The target is the bacterial ribosomal silencing factor RsfS.

Target sequence: MTDPSEELTPYLSVVFGRKPRSVTAIDVRSLTSYTDTLIIVEAGSHRQVTSLAENIVTGLKAKNILSLGTEGIKEGEWALLDYGSPIIHIFETKAKAFYDLEGLWSDAPRLDLSGFETALKSPKDPS

Starting minibinder: MTKEERIAIRQRIRQELKEDIKEFKKEGYTQEEIAEKLKERYPDHMDDPSLYGLMLILIPKAFR

Folding the sequences together gives this model.
Amino acid sequence: MTDPSEELTPYLSVVFGRKPRSVTAIDVRSLTSYTDTLIIVEAGSHRQVTSLAENIVTGLKAKNILSLGTEGIKEGEWALLDYGSPIIHIFETKAKAFYDLEGLWSDAPRLDLSGFETALKSPKDPS
Amino acid sequence: MTKEERIAIRQRIRQELKEDIKEFKKEGYTQEEIAEKLKERYPDHMDDPSLYGLMLILIPKAFR
């Protein structure tokens, strides 16, 4: 497990700020030359996928980071936001399980997102 | 390969995938057959998560 590069901070901050159901980041450099990082995001409904995708695009645009292309936002089953690197995939829960994109990259290292997960949670969870 | 070159290739192939899927559907191929034909046509790019994800998104969308 490796720490994400500093370049990923604005992306992960915006993604986690929208309170997704889950987030996985995969370092794919050893397996492909077309991008460095996949960010796999889960949302609980098609409508939440659409809202998450739109809010991520807007939040990154406010940081002067423009997408190079998007697909699937209106349908909300599986949205793809292409930033060159990273590429952000947003799945509704059933679609995430059905397409199993993470399984395609099962041999690639996952990044340690605990710094962003901790920042999202309220101070101290007594659980 | 530079970041700009990677981006340009992905955008070009994204458009080509859309057109190819449209044509294969018009020719009567099933979704599974279209997936196989695209893998054959773009073998060097099936390792690209953007292109693989696009194929999986775009094929069923063309049938809706």

All structures and changes in binding here come from a computational model of the interface, and none is measured.

## Round 1: Y52K

Q: Y52 is in the binder's fourth helix. The starting design has no reliable placement on the target, so its contacts are unknown. Would you expect Y52K to loosen the binder's hold?

A: No, the predicted hold is about the same. Trading an aromatic ring for a positive charge leaves the placement uncertain, and the starting design stays.

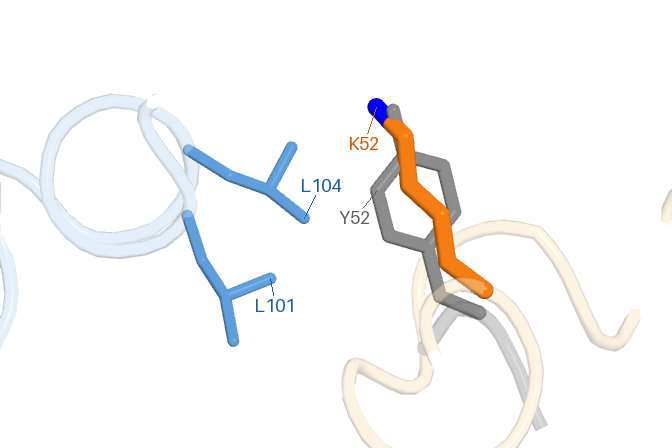
Y52K near target L101 and L104, with the old side chain gray, the new one orange and target residues blue. Here and below, any dashes link polar atoms that lie close in one sampled model; the discussion ignores those that don't recur across predictions.

## Round 2: R6L and L56I

Q: Binder R6, in the first helix, and L56, in the fourth, also have no dependable contacts. Is the R6L/L56I variant a stronger binder?

A: No, it is predicted to bind about as well. It still finds no definite position on the target, and neither mutation is kept.

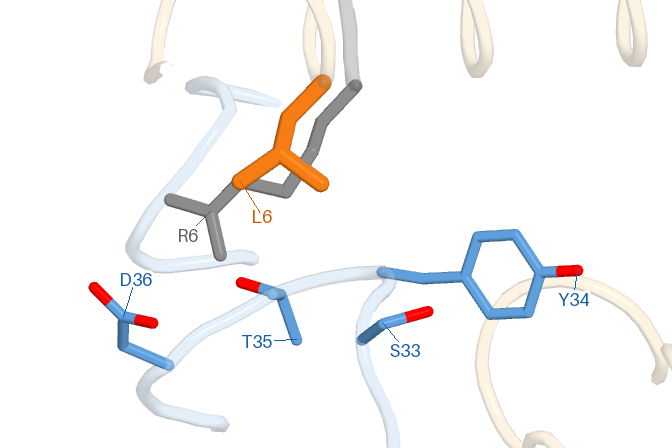
R6L beside target S33, Y34, T35 and D36.

## Round 3: P60V

Q: Binder P60 lies late in the fourth helix, with no established partners. In your view, is P60V a gain or a loss for binding?

A: Seemingly a large gain. The model now places the binder confidently, with V60 against target W78 and Y99. Proline lacks the backbone NH that helical hydrogen bonding needs, so valine probably steadies the helix while offering a nonpolar surface to the two rings. This becomes the best design so far.

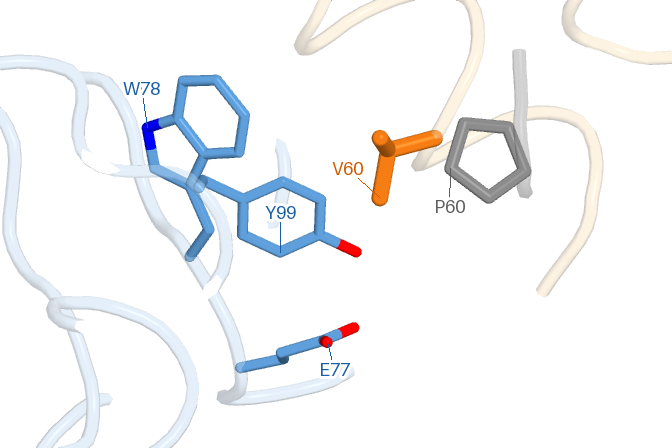
P60V with target E77, W78 and Y99.

## Round 4: L51I

Q: L51, early in the binder's fourth helix, rests against target Y34. Is L51I expected to increase affinity?

A: No, a decrease is expected. I51 still touches Y34, while binder S50 gains a hydrogen bond to target T32 and binder M1 loses target S33. These changes offer no clear explanation, though isoleucine's branch near the backbone may fit less well. L51 stays.

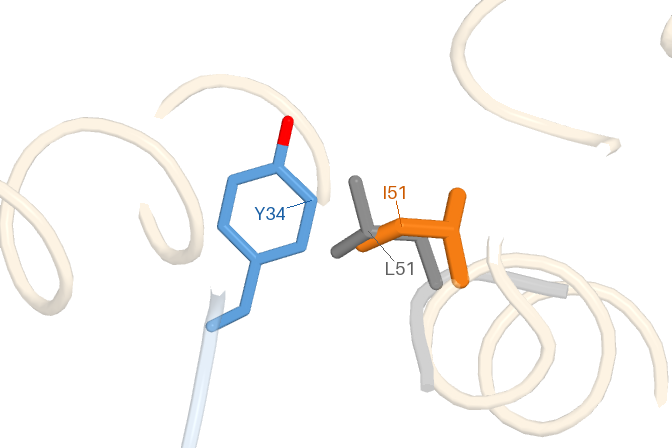
L51I next to target Y34.

## Round 5: I7F and Q11M

Q: In the binder's first helix, I7 touches target L68, and Q11 hydrogen-bonds to that residue's backbone. Any binding benefit from I7F with Q11M?

A: None, the pair is a large predicted liability. F7 spreads over target L68, G69 and D82, but M11 makes no lasting contact. Binder P49 gains target L31, while binder D48 loses its hydrogen bond to target S33 and binder K61 its salt bridge to target E71. The bulky ring may shift the binder, or the missing glutamine amide may matter more. Both mutations are dropped.

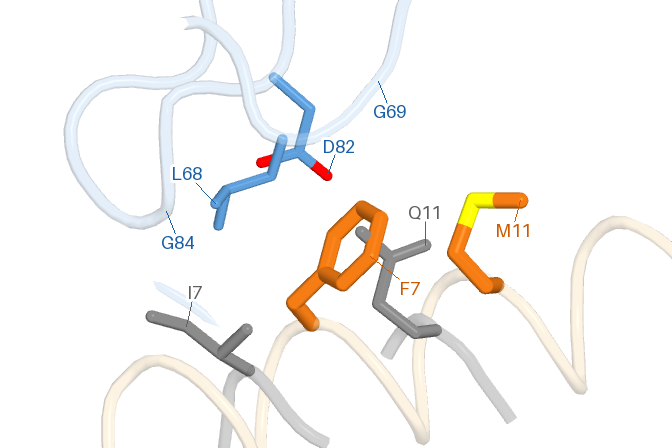
I7F and Q11M with target L68, G69, D82 and G84.

## Round 6: I57L and V60Y

Q: On the binder's fourth helix, I57 contacts target W78, A79 and L80, and V60 contacts target W78 and Y99. Would you expect I57L with V60Y to loosen the hold?

A: Yes, the predicted hold loosens. L57 trades target A79 for E71, and Y60 keeps both aromatic partners while adding a hydrogen bond to target E77. Binder S50 also gains one to target T32. The pair may crowd the space around W78 despite these additions, though neither mutation can be singled out. Neither is kept.

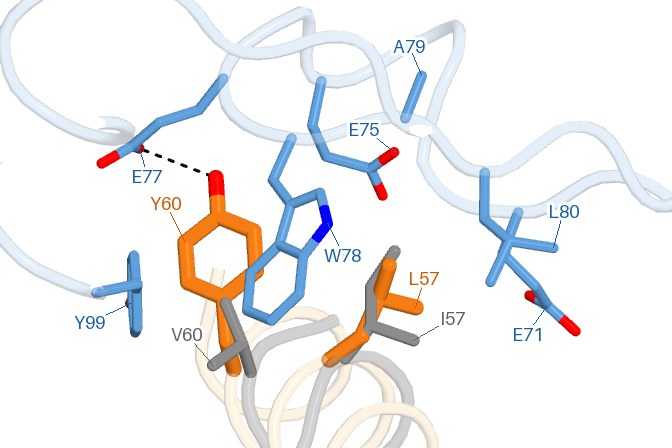
I57L and V60Y among target E71, E75, E77, W78, A79, L80 and Y99.

## Round 7: L58F and R64L

Q: Binder L58, in the fourth helix, leans on target E71. The binder's terminal R64 forms a salt bridge with target E77 and a hydrogen bond to Y99. Is the L58F/R64L variant a stronger binder?

A: No, it is predicted to be much weaker, and its placement becomes unreliable. Leucine cannot hydrogen-bond to E77, and phenylalanine adds nonpolar bulk near E71. Either could be unwelcome on this acidic surface, and both are discarded.

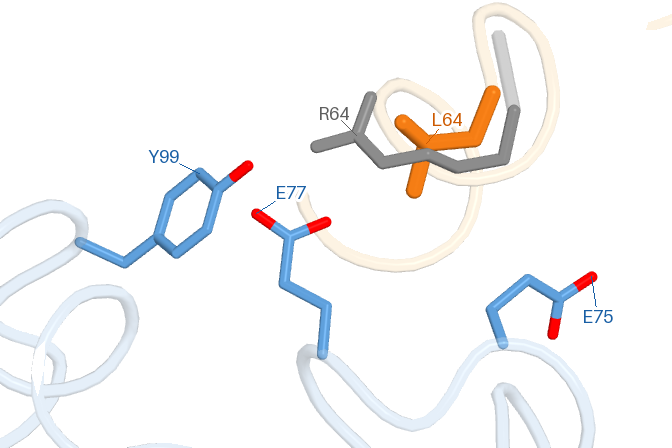
R64L near target E75, E77 and Y99, with the variant laid onto the earlier design's pose.

## Round 8: S50V

Q: Binder S50, near the start of the fourth helix, touches target T32 and W105. Would you call S50V a gain or a loss for binding?

A: Seemingly a loss, by the prediction. V50 touches target T32, T35 and L38 but not W105, and binder D48 loses its bond to the target S33 backbone. A small side chain with a hydroxyl probably suits the spot beside T32 better. S50 stays.

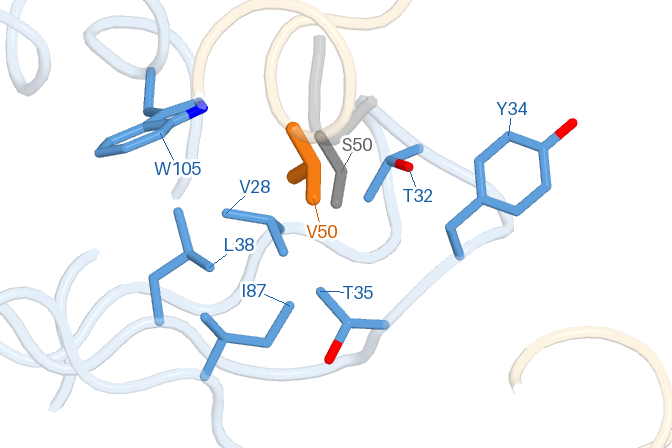
S50V amid target V28, T32, Y34, T35, L38, I87 and W105.

## Round 9: R10Q and I57K

Q: R10, in the binder's first helix, forms a salt bridge with target D82 and lies against Y34 and I87. Binder I57 contacts target W78, A79 and L80. Is R10Q with I57K expected to increase affinity?

A: No, a large decrease is expected, and the model can no longer place the binder. Glutamine removes the charge facing D82, while lysine brings one to a nonpolar patch. Either could be responsible, and neither is kept.

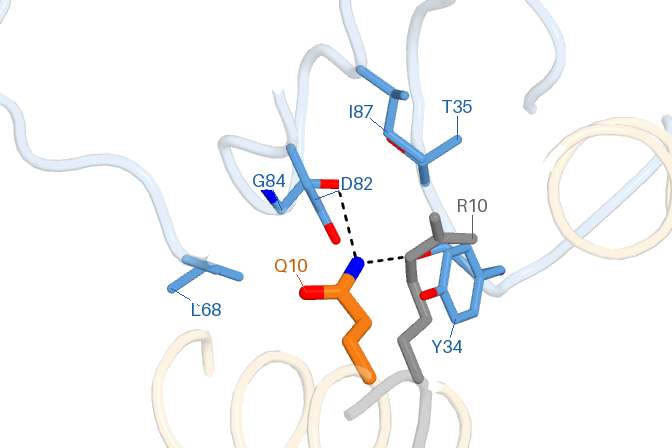
R10Q with target Y34, T35, L68, D82, G84 and I87.

## Round 10: Q11L and L58E

Q: Binder Q11 hydrogen-bonds to the backbone of target L68, and binder L58 touches target E71. Any binding benefit from Q11L with L58E?

A: None, the predicted harm is large and the binding position becomes uncertain. Leucine cannot replace the amide's hydrogen bond, and E58 would put like charges together at E71. Both are plausible causes, and the pair is dropped.

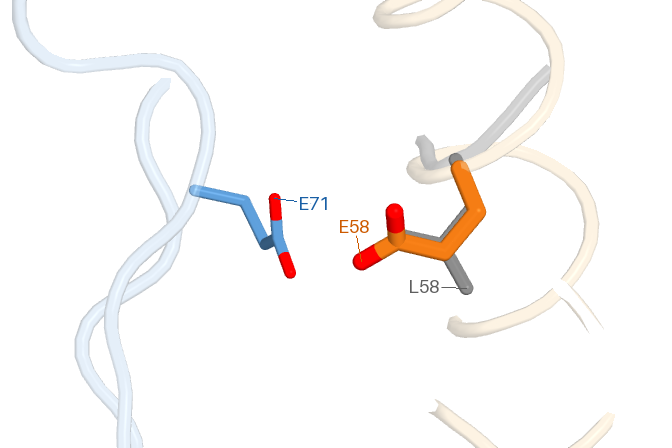
L58E near target E71, with the variant superimposed on the earlier design's pose.

## Round 11: K18E

Q: K18, in the binder's first helix, forms a salt bridge with target E71. Would you expect K18E to loosen the hold?

A: Yes, it loosens greatly in the model. E18 has no stable target partner. Binder I57 picks up E71, but binder R6 loses target T35, and binder R14 and D48 lose their bonds to the backbones of target T70 and S33. Reversing the charge probably turns attraction into repulsion and disturbs the wider fit. K18 stays.

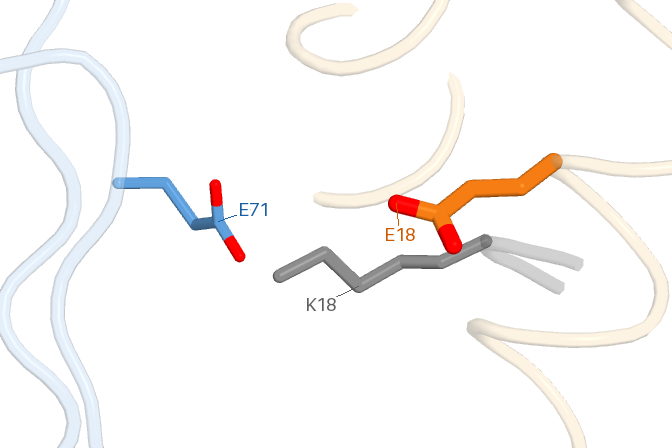
K18E and target E71.

## Round 12: D48E

Q: D48, in the loop before the binder's fourth helix, touches target T32 and Y34 and hydrogen-bonds to T32 and the S33 backbone. Is the D48E variant a stronger binder?

A: No, it is predicted to be far weaker, with no trustworthy placement. The charge is unchanged, so length is the likely problem: one extra carbon may carry the carboxylate past its partners. D48 stays.

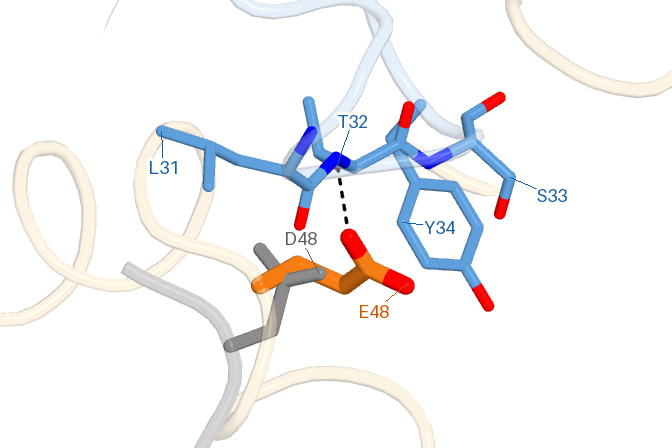
D48E beside target L31, T32, S33 and Y34.

## Round 13: I7L

Q: I7, in the binder's first helix, rests on target L68. In your view, is I7L a gain or a loss for binding?

A: Seemingly a large loss, as modelled. L7 still touches L68, and the only contact lost is between binder R6 and target T35, which hardly explains the drop. Isoleucine's exact shape may matter, so it is retained.

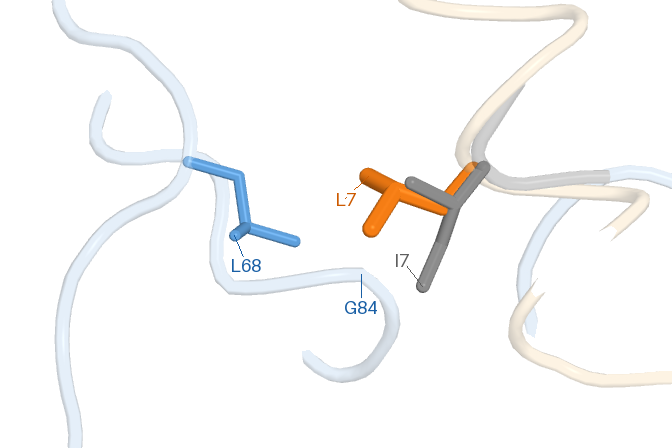
I7L with target L68 and G84.

## Round 14: I57A and R64Q

Q: Binder I57 contacts target W78, A79 and L80, while binder R64 pairs with target E77 and hydrogen-bonds to Y99. Is I57A with R64Q expected to increase affinity?

A: Yes, an increase is expected. A57 touches only W78, and Q64 lies against target E75 and E77, hydrogen-bonding to the latter. Binder K18 now also packs against target E71, binder K61 reaches target G72, and binder S50 bonds to target T32, although binder D48 loses its S33 bond.

Alanine may let the helix settle closer while glutamine preserves a polar link to E77, but their separate contributions are unknown. Both join P60V in the best design so far.

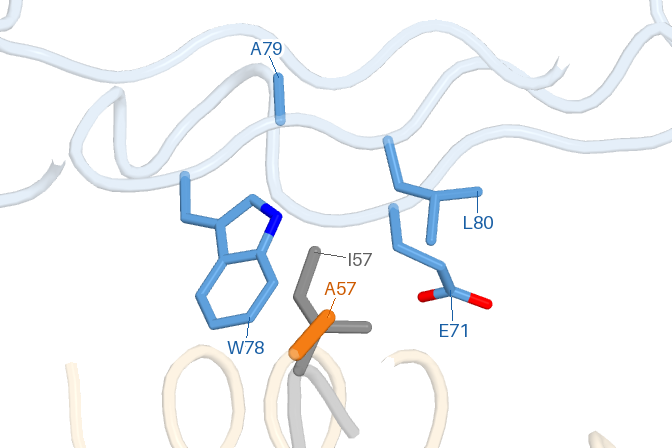
I57A with target E71, W78, A79 and L80.

## Round 15: K61A

Q: K61, in the binder's fourth helix, touches target E71 and G72 and forms a salt bridge with E71. Any binding benefit from K61A?

A: None, it is a predicted liability. A61 only grazes E71, and binder Q64 stops packing against target E77, though binder A57 gains target L80. Alanine has neither lysine's reach nor its charge, which probably accounts for the loss. K61 stays.

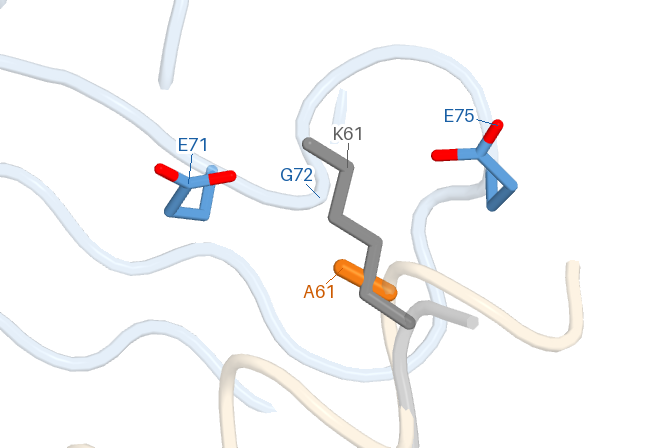
K61A near target E71, G72 and E75.

## Round 16: K61Y

Q: Binder K61 again starts out against target G72 and paired with E71. Would you expect K61Y to loosen the hold?

A: Yes, the predicted hold is much looser. Y61 touches target G72 and E75 but leaves E71. Binder R14 gives up target T70 and E71 for a salt bridge with D82, binder P49 gains target V28 and L31, and binder M1 loses target S33. Like alanine, tyrosine lacks the charge, and its bulk may also displace the binder. K61 is kept.

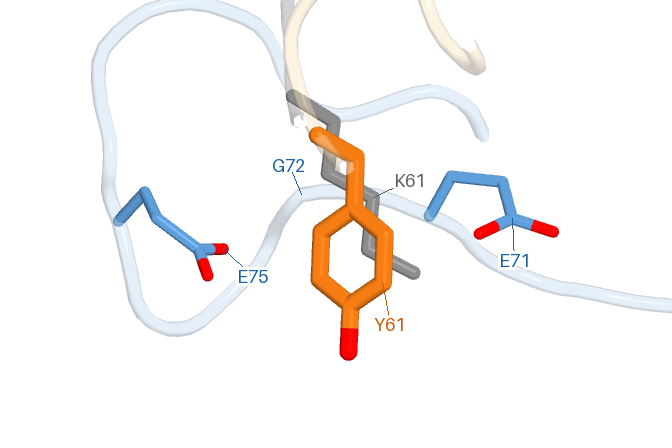
K61Y near target E71, G72 and E75.

## Round 17: R10A and P49Y

Q: Binder R10 forms a salt bridge with target D82, hydrogen-bonds to the Y34 and G84 backbones, and touches G84 and I87. Binder P49, at the start of the fourth helix, rests on target W105. Is the R10A/P49Y variant a stronger binder?

A: No, it is predicted to be much weaker and cannot be placed reliably. Alanine cannot maintain arginine's polar network, and tyrosine may crowd W105. The two effects cannot be separated, and neither mutation is kept.

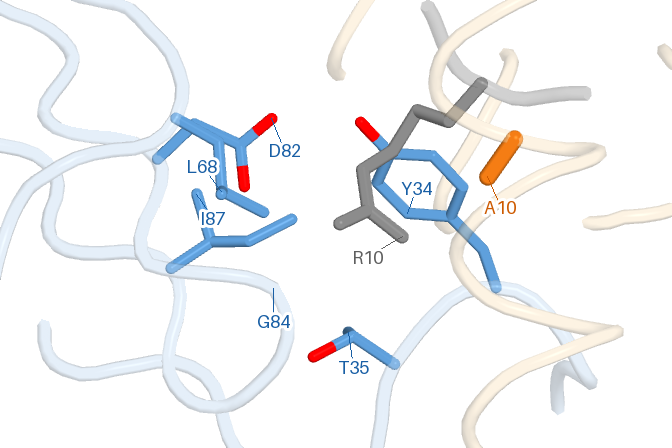
R10A with target Y34, T35, L68, D82, G84 and I87.

## The resulting design

The best design overall carries I57A, P60V and R64Q. It has a confidently modelled interface and is predicted to bind far better than the start.

Final sequence: MTKEERIAIRQRIRQELKEDIKEFKKEGYTQEEIAEKLKERYPDHMDDPSLYGLMLALIVKAFQ

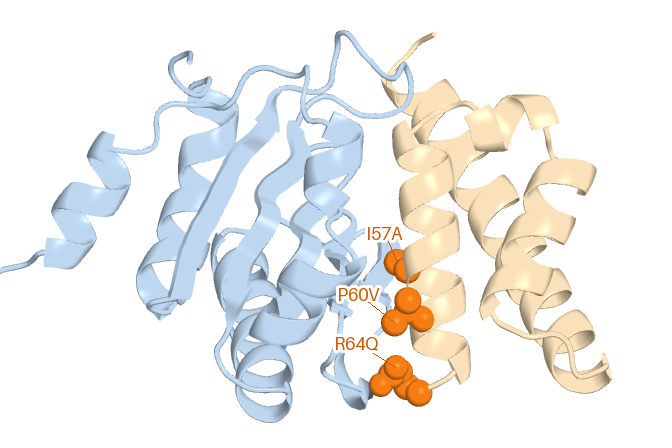
The final complex, with the target pale blue, the binder pale orange and the side chains changed from the start as orange spheres.

## What RsfS wants from a binder

The predictions favor compact nonpolar side chains against target W78: valine in place of proline at binder position 60, which also meets target Y99, and alanine at 57. The alanine is supported only together with binder Q64, a polar partner for target E77.

They also favor positive charges facing the target's acids. Binder R14, K18 and K61 surround target E71, and replacing either lysine weakens predicted binding. Binder R6 pairs with target D36 and binder R10 with target D82, although neither arginine is tested alone.

Elsewhere, shape seems to count. The model prefers short, polar D48 and S50 on the binder beside target T32, leucine at binder 51 against target Y34, and isoleucine at binder 7 against target L68, whose backbone hydrogen-bonds to binder Q11. Binder P49 and Y52 add contacts with target W105 and L104.

The predictions argue against acidic side chains near target E71, added aromatic bulk at binder 61, and even conservative swaps at binder 7, 48 and 51.